# A nanobody on the helical face of FAM136A

The starting design is a nanobody (VHH) that lays all three of its CDR loops against the helices of protein FAM136A from Anatidae, the duck family. The target sequence may be just one domain of the protein. Every structure and binding change here comes from a computational model, and none is measured.

Target: MAEEAQGRVQAAVESAVQELERDSIRGMQGAMFRCSARCCENSTASMQQVQQCIERCHAPLAQAQAIVTGELERFQDRLSRCTLHCNDKAKDALEAGGTEARVRAQLDACVAACGDDHLRLIPAMAKKMKDSLAALRQ

Starting nanobody: QVQLVESGGGLVQAGGSLRLSCVVSGSIFYAYGMGWYRQAPGKQRELVAAIGAFGFANYVDSVKGRFTISKDNAKKTVYLQMNSLKPEDTADYFCNLPSKNGKRKEVWGQGTQVTVSS

Here is the predicted structure of the unmutated complex.
Amino acid sequence: MAEEAQGRVQAAVESAVQELERDSIRGMQGAMFRCSARCCENSTASMQQVQQCIERCHAPLAQAQAIVTGELERFQDRLSRCTLHCNDKAKDALEAGGTEARVRAQLDACVAACGDDHLRLIPAMAKKMKDSLAALRQ
Amino acid sequence: QVQLVESGGGLVQAGGSLRLSCVVSGSIFYAYGMGWYRQAPGKQRELVAAIGAFGFANYVDSVKGRFTISKDNAKKTVYLQMNSLKPEDTADYFCNLPSKNGKRKEVWGQGTQVTVSS
Repeated sequence: MAEEAQGRVQAAVESAVQELERDSIRGMQGAMFRCSARCCENSTASMQQVQQCIERCHAPLAQAQAIVTGELERFQDRLSRCTLHCNDKAKDALEAGGTEARVRAQLDACVAACGDDHLRLIPAMAKKMKDSLAALRQ
Repeated sequence: QVQLVESGGGLVQAGGSLRLSCVVSGSIFYAYGMGWYRQAPGKQRELVAAIGAFGFANYVDSVKGRFTISKDNAKKTVYLQMNSLKPEDTADYFCNLPSKNGKRKEVWGQGTQVTVSS
């Protein structure tokens, strides 16, 4: 149950990242390469000027990756806090005299519920990331 | 609660290859920023390779063209393919789950030893 819920969350996040790569990141990467190629066409620029030009071409993609990584890390932190609370409840139940088998079943159900609750957040997170990346293209 | 377990180290002749694996375990979804570090005896731990959410990799100059970082999200595993190994690659290799926002503690594995003989 908990393992299956984890798998669903992982698959949904992966699907959202793949869609974002296809719809936004891939185009930005192409633009970065075209920008870099134009830097190399300036025959009067020094070697240092060409490298600086290329470095500037990479900035939008680097910023996009940072935005996405930050959102994914925030999502993971939120899910971690939910599962940590489940572990605290399991520890309390054992100290209150619960059997290991019953407590383990309760823990498993609690962690599965964390997964299901957070699964519902993924569409909104994906939209937020897409909107943030679209804002960079302005 | 996230744990990282490295494997795949060993003794290999110079010019040879090894593939390191880092299995991520725990009850949470892991972040897409993962890396490999190494530490030779008497030296500080240094970054070797990192891979981001979209599969873009970066490498320290000394391993570029020889090492490849990759991941398999379904298996919760990050790999380091090491080709054309040199004696100076001898080190303990660690995988790492960094914390970019500072809200959680970064996670390290226990390491796997790579020894490259001349």

Numbering runs sequentially along each chain, not by an antibody scheme. In CDR1, Ile28, Phe29 and Tyr32 rest on target Leu79, Gln10 and Leu72, respectively. In CDR2, Phe54 and Phe56 cover a largely nonpolar patch that includes target Val17, Leu20, Ile25 and Leu61. CDR3 makes polar contacts with target Glu73 and Asp77.

Each mutant is built on the best design so far and compared with it. We call that design the reference.

## The loop tips and the acidic patch

We begin with I28V+S99E+R104W. Binder Ile28 packs against target Leu79, Ser99 hydrogen-bonds to target Glu73, and Arg104 forms salt bridges with target Glu73 and Asp77. Carrying these substitutions, the nanobody is probably a weaker binder than the reference. Val28 keeps Leu79 and adds target Gln6, Val9 and Gln10, but neither Glu99 nor Trp104 finds a stable partner. Removing a positive charge and adding a negative one beside an acidic patch is a plausible cause, although the substitutions are not separated.

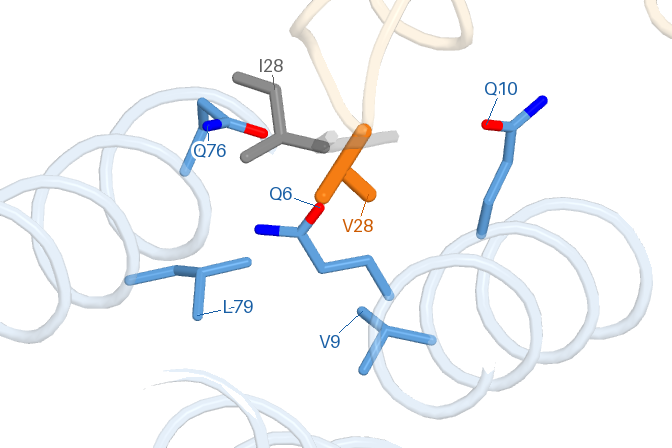
I28V near target Gln6, Val9, Gln10 and Leu79, with the old binder laid onto the new pose; the old side chain is gray, the new one orange and target residues blue. In every panel, a dashed line is a polar contact in that particular model; the text counts only contacts that most of the models share.

F56T changes a CDR2 ring that lies across target Ile25, Gln29, Leu61 and Gln65. Here the substitution sharply lowers predicted binding. The model cannot place the mutant with confidence, so there are no new contacts to read. Threonine is probably too small and polar to cover the same surface.

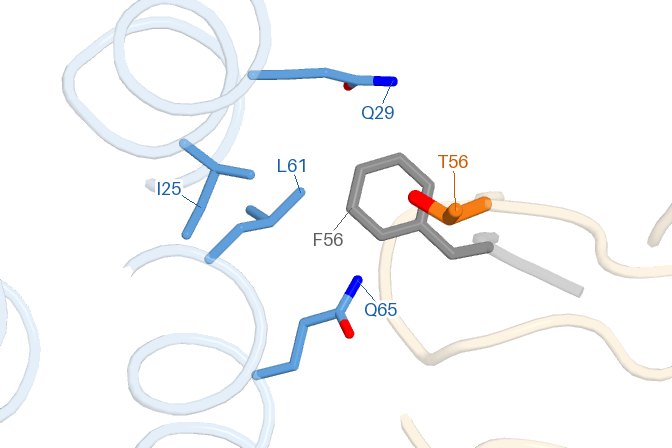
F56T with target Ile25, Gln29, Leu61 and Gln65.

K100S replaces a CDR3 lysine that leans on target Thr69 and hydrogen-bonds to target Glu73 through its backbone. Introducing serine is expected to lower binding to the target. Again no reliable pose emerges. Serine can still offer a backbone bond, so the cost may lie in lost packing or a looser loop.

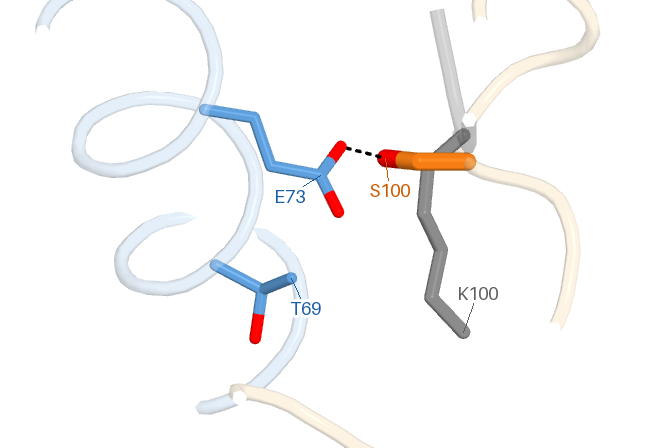
K100S with target Thr69 and Glu73.

Y30F+K100P+K103E changes that same lysine along with two marginal binder residues: Tyr30 only grazes target Gln76, and Lys103 only grazes target Asp77. The combination is worth a look, because it is predicted to improve binding. It becomes the reference.

Phe30 packs against target Val9, Gln10 and Gln76, and its backbone hydrogen-bonds to Gln76. Pro100 sits on target Glu73, and Glu103 forms a salt bridge with target Arg81. Elsewhere, binder Phe29 meets Gln76 and Ala53 meets Thr69, while Asn101 lets go of Glu73. Dropping the tyrosine hydroxyl may ease burial of the ring, proline may stiffen CDR3, and the reversed charge finds a partner. None can take the credit alone, but a positive charge at position 100 is evidently dispensable in this setting.

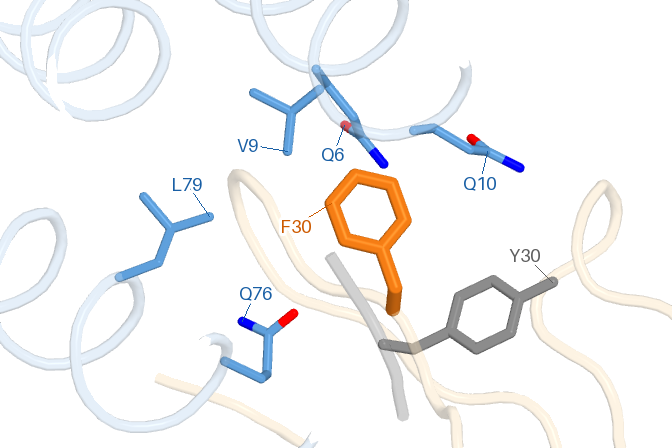
Y30F with target Gln6, Val9, Gln10, Gln76 and Leu79.

## Phe29 and the small loop residues

F29L alters the CDR1 ring that now rests on target Gln76. Against the target, this mutant shows a large loss in computed affinity, and its placement is uncertain. Leucine is nonpolar too, so the ring's size or flat shape probably matters, either against Gln76 or in supporting the loop.

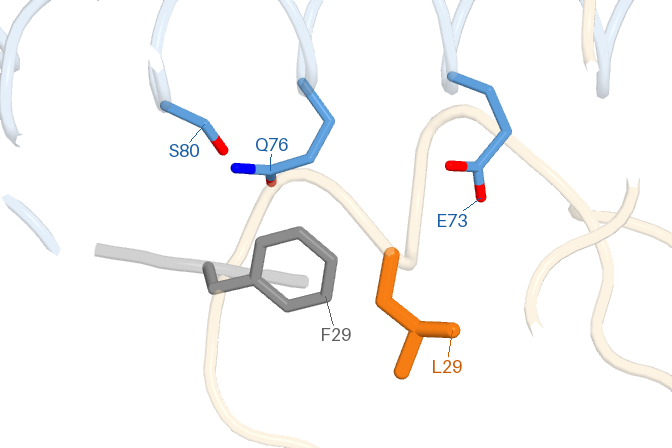
F29L laid onto the earlier design's pose, with target Glu73, Gln76 and Ser80.

A53I+G55N+N101R enlarges three binder residues. Ala53 packs on target Thr69 and bonds to it through the backbone, Gly55 brushes target Gln65, and Asn101 lies against target Arg74. Together the substitutions greatly weaken predicted binding. Ile53 touches target Val17 and Leu72 in place of Thr69, and Asn55 has no lasting contact. Arg101 reaches target Glu73 but brings its positive charge close to Arg74. Binder residues 28 and 30 also lose their backbone bonds to Gln76, which suggests that the added bulk disturbs the fit well beyond the altered sites.

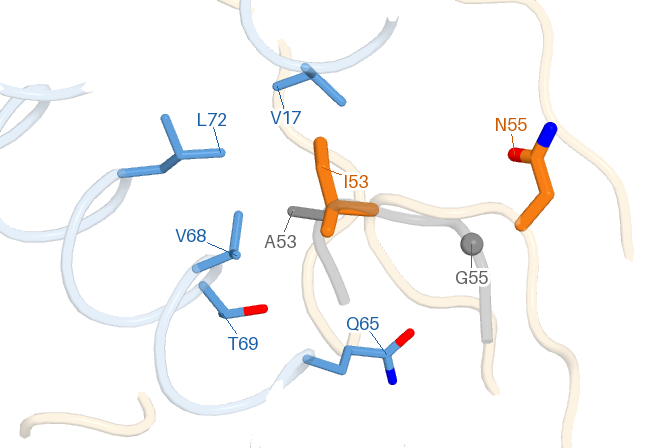
A53I and G55N with target Val17, Gln65, Val68, Thr69 and Leu72.

G33N+A57T+N101R again replaces the asparagine beside target Arg74. Binder Gly33 makes a backbone hydrogen bond to target Glu73, while Ala57 has no consistent target contact. With these substitutions, the nanobody is probably a much weaker binder than the reference. No dependable pose is found. Crowding at position 33 and repulsion at 101 are both candidates.

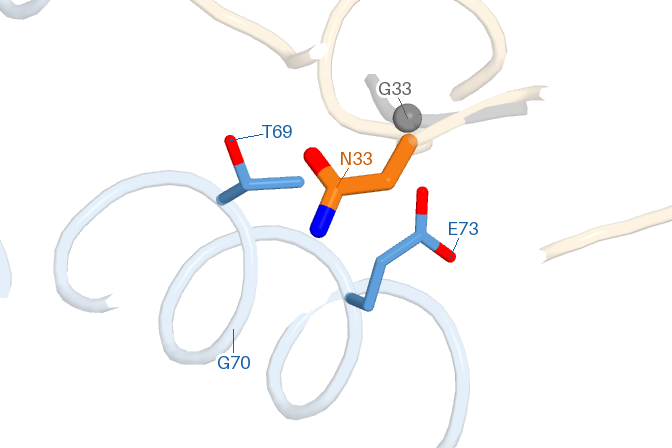
G33N laid onto the earlier design's pose, with target Thr69, Gly70 and Glu73.

F29L+A53I+A57T changes the ring on target Gln76, the alanine on target Thr69 and the non-contacting Ala57. Here the substitutions steeply lower predicted binding, and the model settles on no clear pose. F29L is costly by itself, so we learn little about its companions.

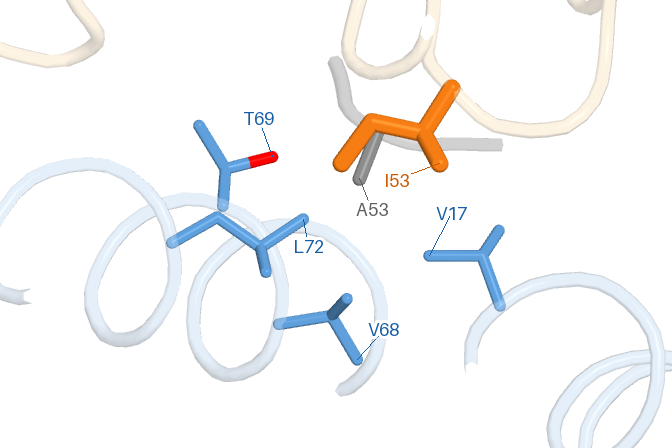
A53I with target Val17, Val68, Thr69 and Leu72.

F29L+A53I+N101R alters the binder's contacts with target Gln76, Thr69 and Arg74, one in each CDR. Introducing the set is expected to lower binding greatly. The pose is again unresolved. F29L could account for the result, and the other substitutions evidently do not rescue it.

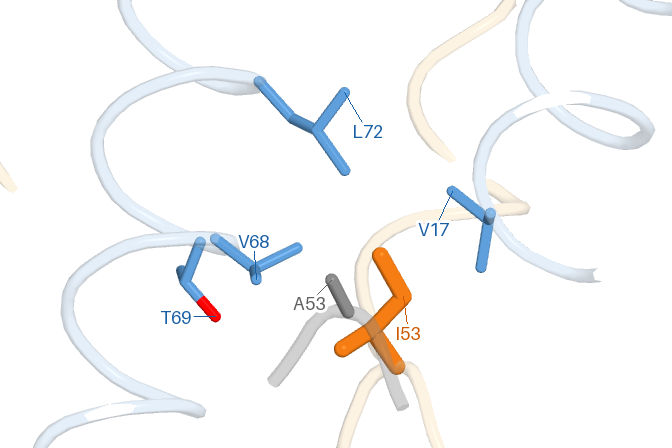
A53I among target Val17, Val68, Thr69 and Leu72.

## The center, around target Thr69 to Arg74

Y32D replaces a CDR1 tyrosine that packs against target Val13 and Leu72 and makes a backbone bond to target Glu73. The mutant deserves a look, because it severely impairs modelled binding. The nanobody adopts a different pose, with Asp32 hydrogen-bonded to target Ser80 and touching Leu84. A short carboxylate probably cannot stand in for a ring on nonpolar side chains, particularly with an acid nearby.

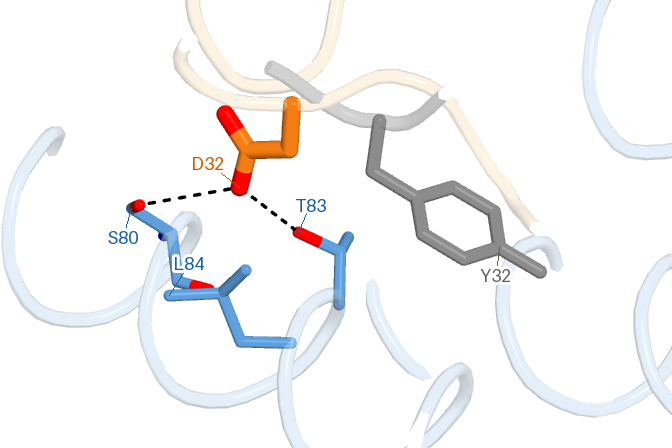
Y32D with target Ser80, Thr83 and Leu84, the old binder laid onto the new pose.

Y32G+F56I+P100V removes that tyrosine's side chain, replaces the ring on target Ile25, Gln29, Leu61 and Gln65, and changes the proline on target Glu73. The computed result is a large loss in affinity. The pose shifts, and Gly32 scarcely reaches target Thr69 and Leu72. Ile56 keeps Leu61 and Gln65 but gives up Ile25 and Gln29, while Val100 packs on target Gly70 and Glu73. The individual costs are unknown, but the thinner contacts suggest that positions 32 and 56 both need a ring's reach.

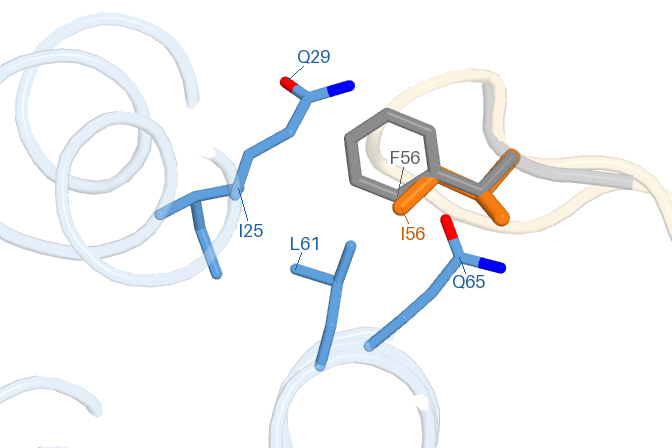
F56I with target Ile25, Gln29, Leu61 and Gln65.

N101R now appears alone, replacing the asparagine that packs against target Arg74. It markedly weakens predicted binding. Arg101 sits near the like charge of Arg74, and in CDR2, Ala53 loses its packing on Thr69 and Phe54 its backbone bond to Gln65. Repulsion is the likely reason, and it may contribute in the earlier mutants containing N101R. Although CDR3 faces acidic residues, this position has a basic neighbor.

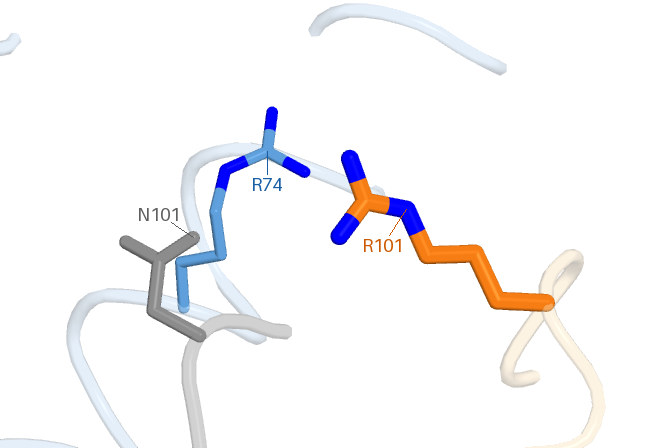
N101R beside target Arg74, with the old binder laid onto the new pose.

A53I alone enlarges the alanine that packs on and hydrogen-bonds to target Thr69. Carrying it, the nanobody is probably a weaker binder than the reference. The pose shifts, leaving Ile53 in only faint contact with target Val17, Val68, Thr69 and Leu72. CDR3 gains contacts with Glu73 and Thr69, but CDR1 loses some with Gln6, Val13 and Gln76. The branched side chain seems to act as a wedge, even among mostly nonpolar neighbors.

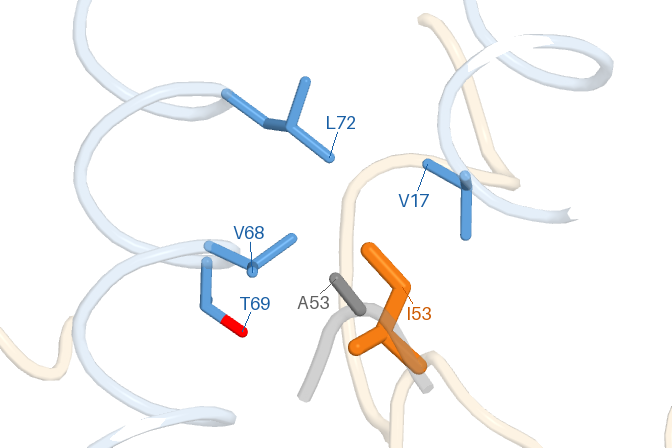
A53I beside target Val17, Val68, Thr69 and Leu72.

G33N alone adds a side chain where the binder's backbone bonds to target Glu73. Here the substitution strongly lowers predicted binding. Asn33 loses that bond and only skims target Thr69. Ala53 also leaves Thr69 and Phe54 loses its backbone bond to Gln65, despite small gains at target Val9 and Glu14. Glycine probably allows a close approach, or a backbone shape, that asparagine does not.

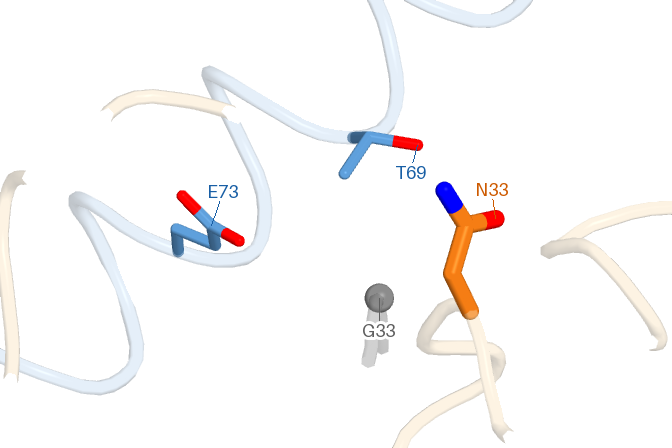
G33N with target Thr69 and Glu73.

## The nonpolar patches and the CDR3 charges

I28L+F54V+R104G touches every loop. Binder Ile28 packs on target Gln6, Leu79 and Val111, with a backbone bond to Gln76. Phe54 spreads over target Val17, Leu20, Glu21, Ile25, Gln65 and Val68, and Arg104 pairs with target Asp77. Introducing these substitutions is expected to lower binding drastically. No trustworthy pose results. Shrinking the ring and removing the salt bridge are plausible causes, though this mutant cannot apportion the cost.

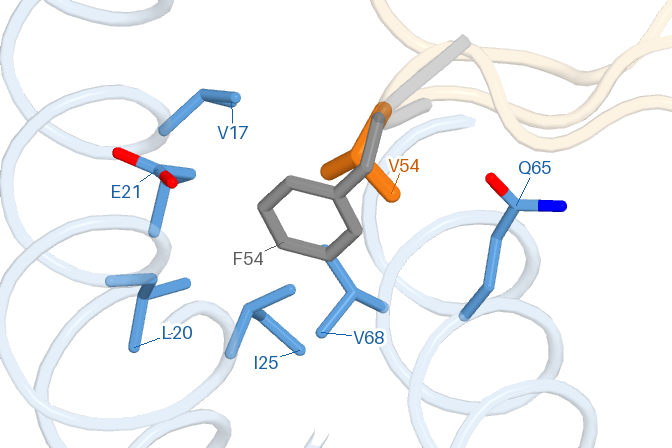
F54V laid onto the earlier design's pose, with target Val17, Leu20, Glu21, Ile25, Gln65 and Val68.

I28L alone moves the branch point of the side chain that touches target Gln6, Leu79 and Val111. It merits a look, because it improves predicted binding, and this mutant becomes the reference. Leu28 keeps those contacts and the backbone bond to Gln76, and adds target Ala5, Thr83, Cys114 and Gly115. Leucine is the same size as isoleucine but branches farther from the backbone, which apparently lets it sit deeper between the helices. The previous mutant's loss therefore probably comes from F54V, R104G or both.

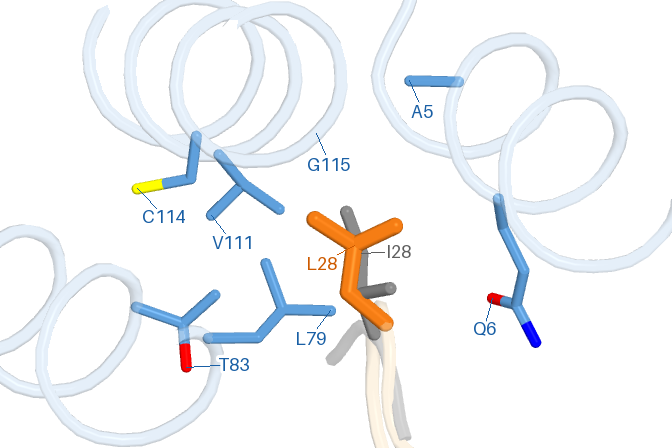
I28L with target Ala5, Gln6, Leu79, Thr83, Val111, Cys114 and Gly115.

L28I+Y32G+N101R reverses that substitution, strips the ring from target Val13, Leu72 and Glu73, and replaces an asparagine now just grazing target Arg74. The mutant shows a large loss in computed affinity. It docks differently: Ile28 lies on target Leu94, Val103 and Arg104, Gly32 bonds to target Asn87, and Arg101 forms salt bridges with target Asp88 and Asp92. These new contacts apparently do not make up for leaving the original site.

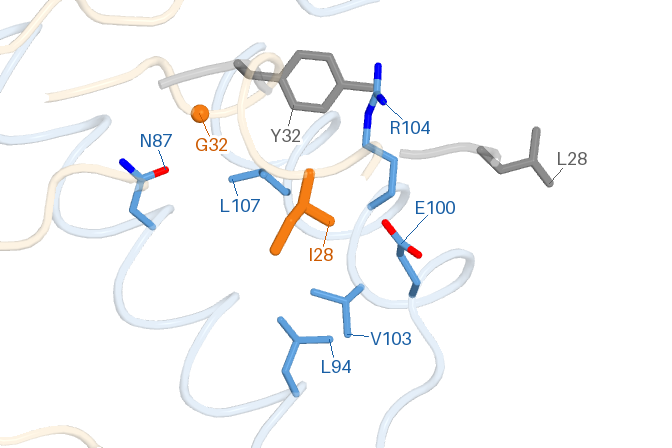
L28I and Y32G with target Asn87, Leu94, Val103 and Arg104, the old binder laid onto the new pose.

G33N+E103A+R104D changes the glycine bonded to target Glu73 and two CDR3 charges. Binder Glu103 pairs with target Arg81, though it also lies near target Asp77, the salt-bridge partner of binder Arg104. The set greatly weakens predicted binding and leaves the pose undetermined. G33N is harmful alone. Removing both salt bridges and facing Asp77 with another acid may add to the damage.

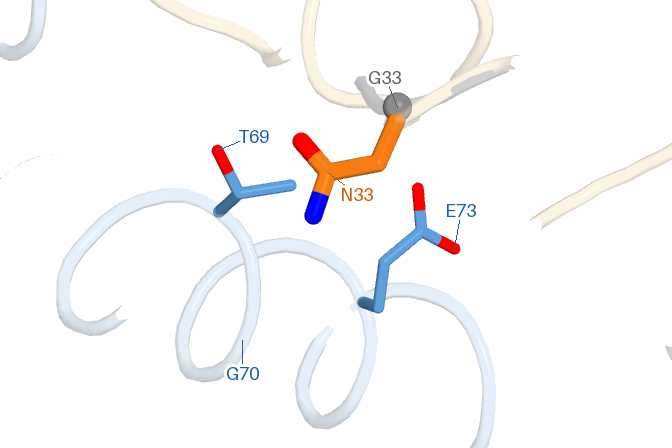
G33N laid onto the earlier design's pose, with target Thr69, Gly70 and Glu73.

## What this surface asks of a binder

The best design carries I28L+Y30F+K100P+K103E. It is predicted to bind far better than the starting nanobody, and its interface is modelled with confidence.

Final nanobody: QVQLVESGGGLVQAGGSLRLSCVVSGSLFFAYGMGWYRQAPGKQRELVAAIGAFGFANYVDSVKGRFTISKDNAKKTVYLQMNSLKPEDTADYFCNLPSPNGERKEVWGQGTQVTVSS

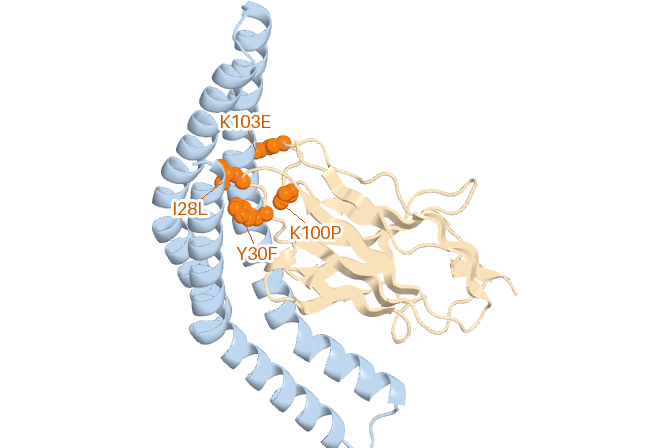
The whole final complex, with the target pale blue, the binder pale orange and the side chains that differ from the start as orange spheres.

The predictions favor a binder anchored by nonpolar side chains in CDR1 and CDR2. Leucine suits position 28, between target Leu79, Val111 and Cys114. Aromatic rings suit position 29 against Gln76, position 32 against Val13 and Leu72, and position 56 across Ile25 and Leu61. Phe30 and Phe54 also pack broadly, though they are changed only in combination.

Between these anchors, the predictions favor small residues. Gly33 and Ala53 lie where the binder's backbone hydrogen-bonds to target Glu73 and Thr69. In CDR3, the favored arrangement has Pro100 on target Glu73, Glu103 facing Arg81 and Arg104 facing Asp77, again on evidence from combined substitutions.

The changes to avoid, by these predictions, are shrinking the aromatic anchors, putting an acid at position 32, adding bulk at 33 or 53, and placing a positive charge at 101 beside target Arg74.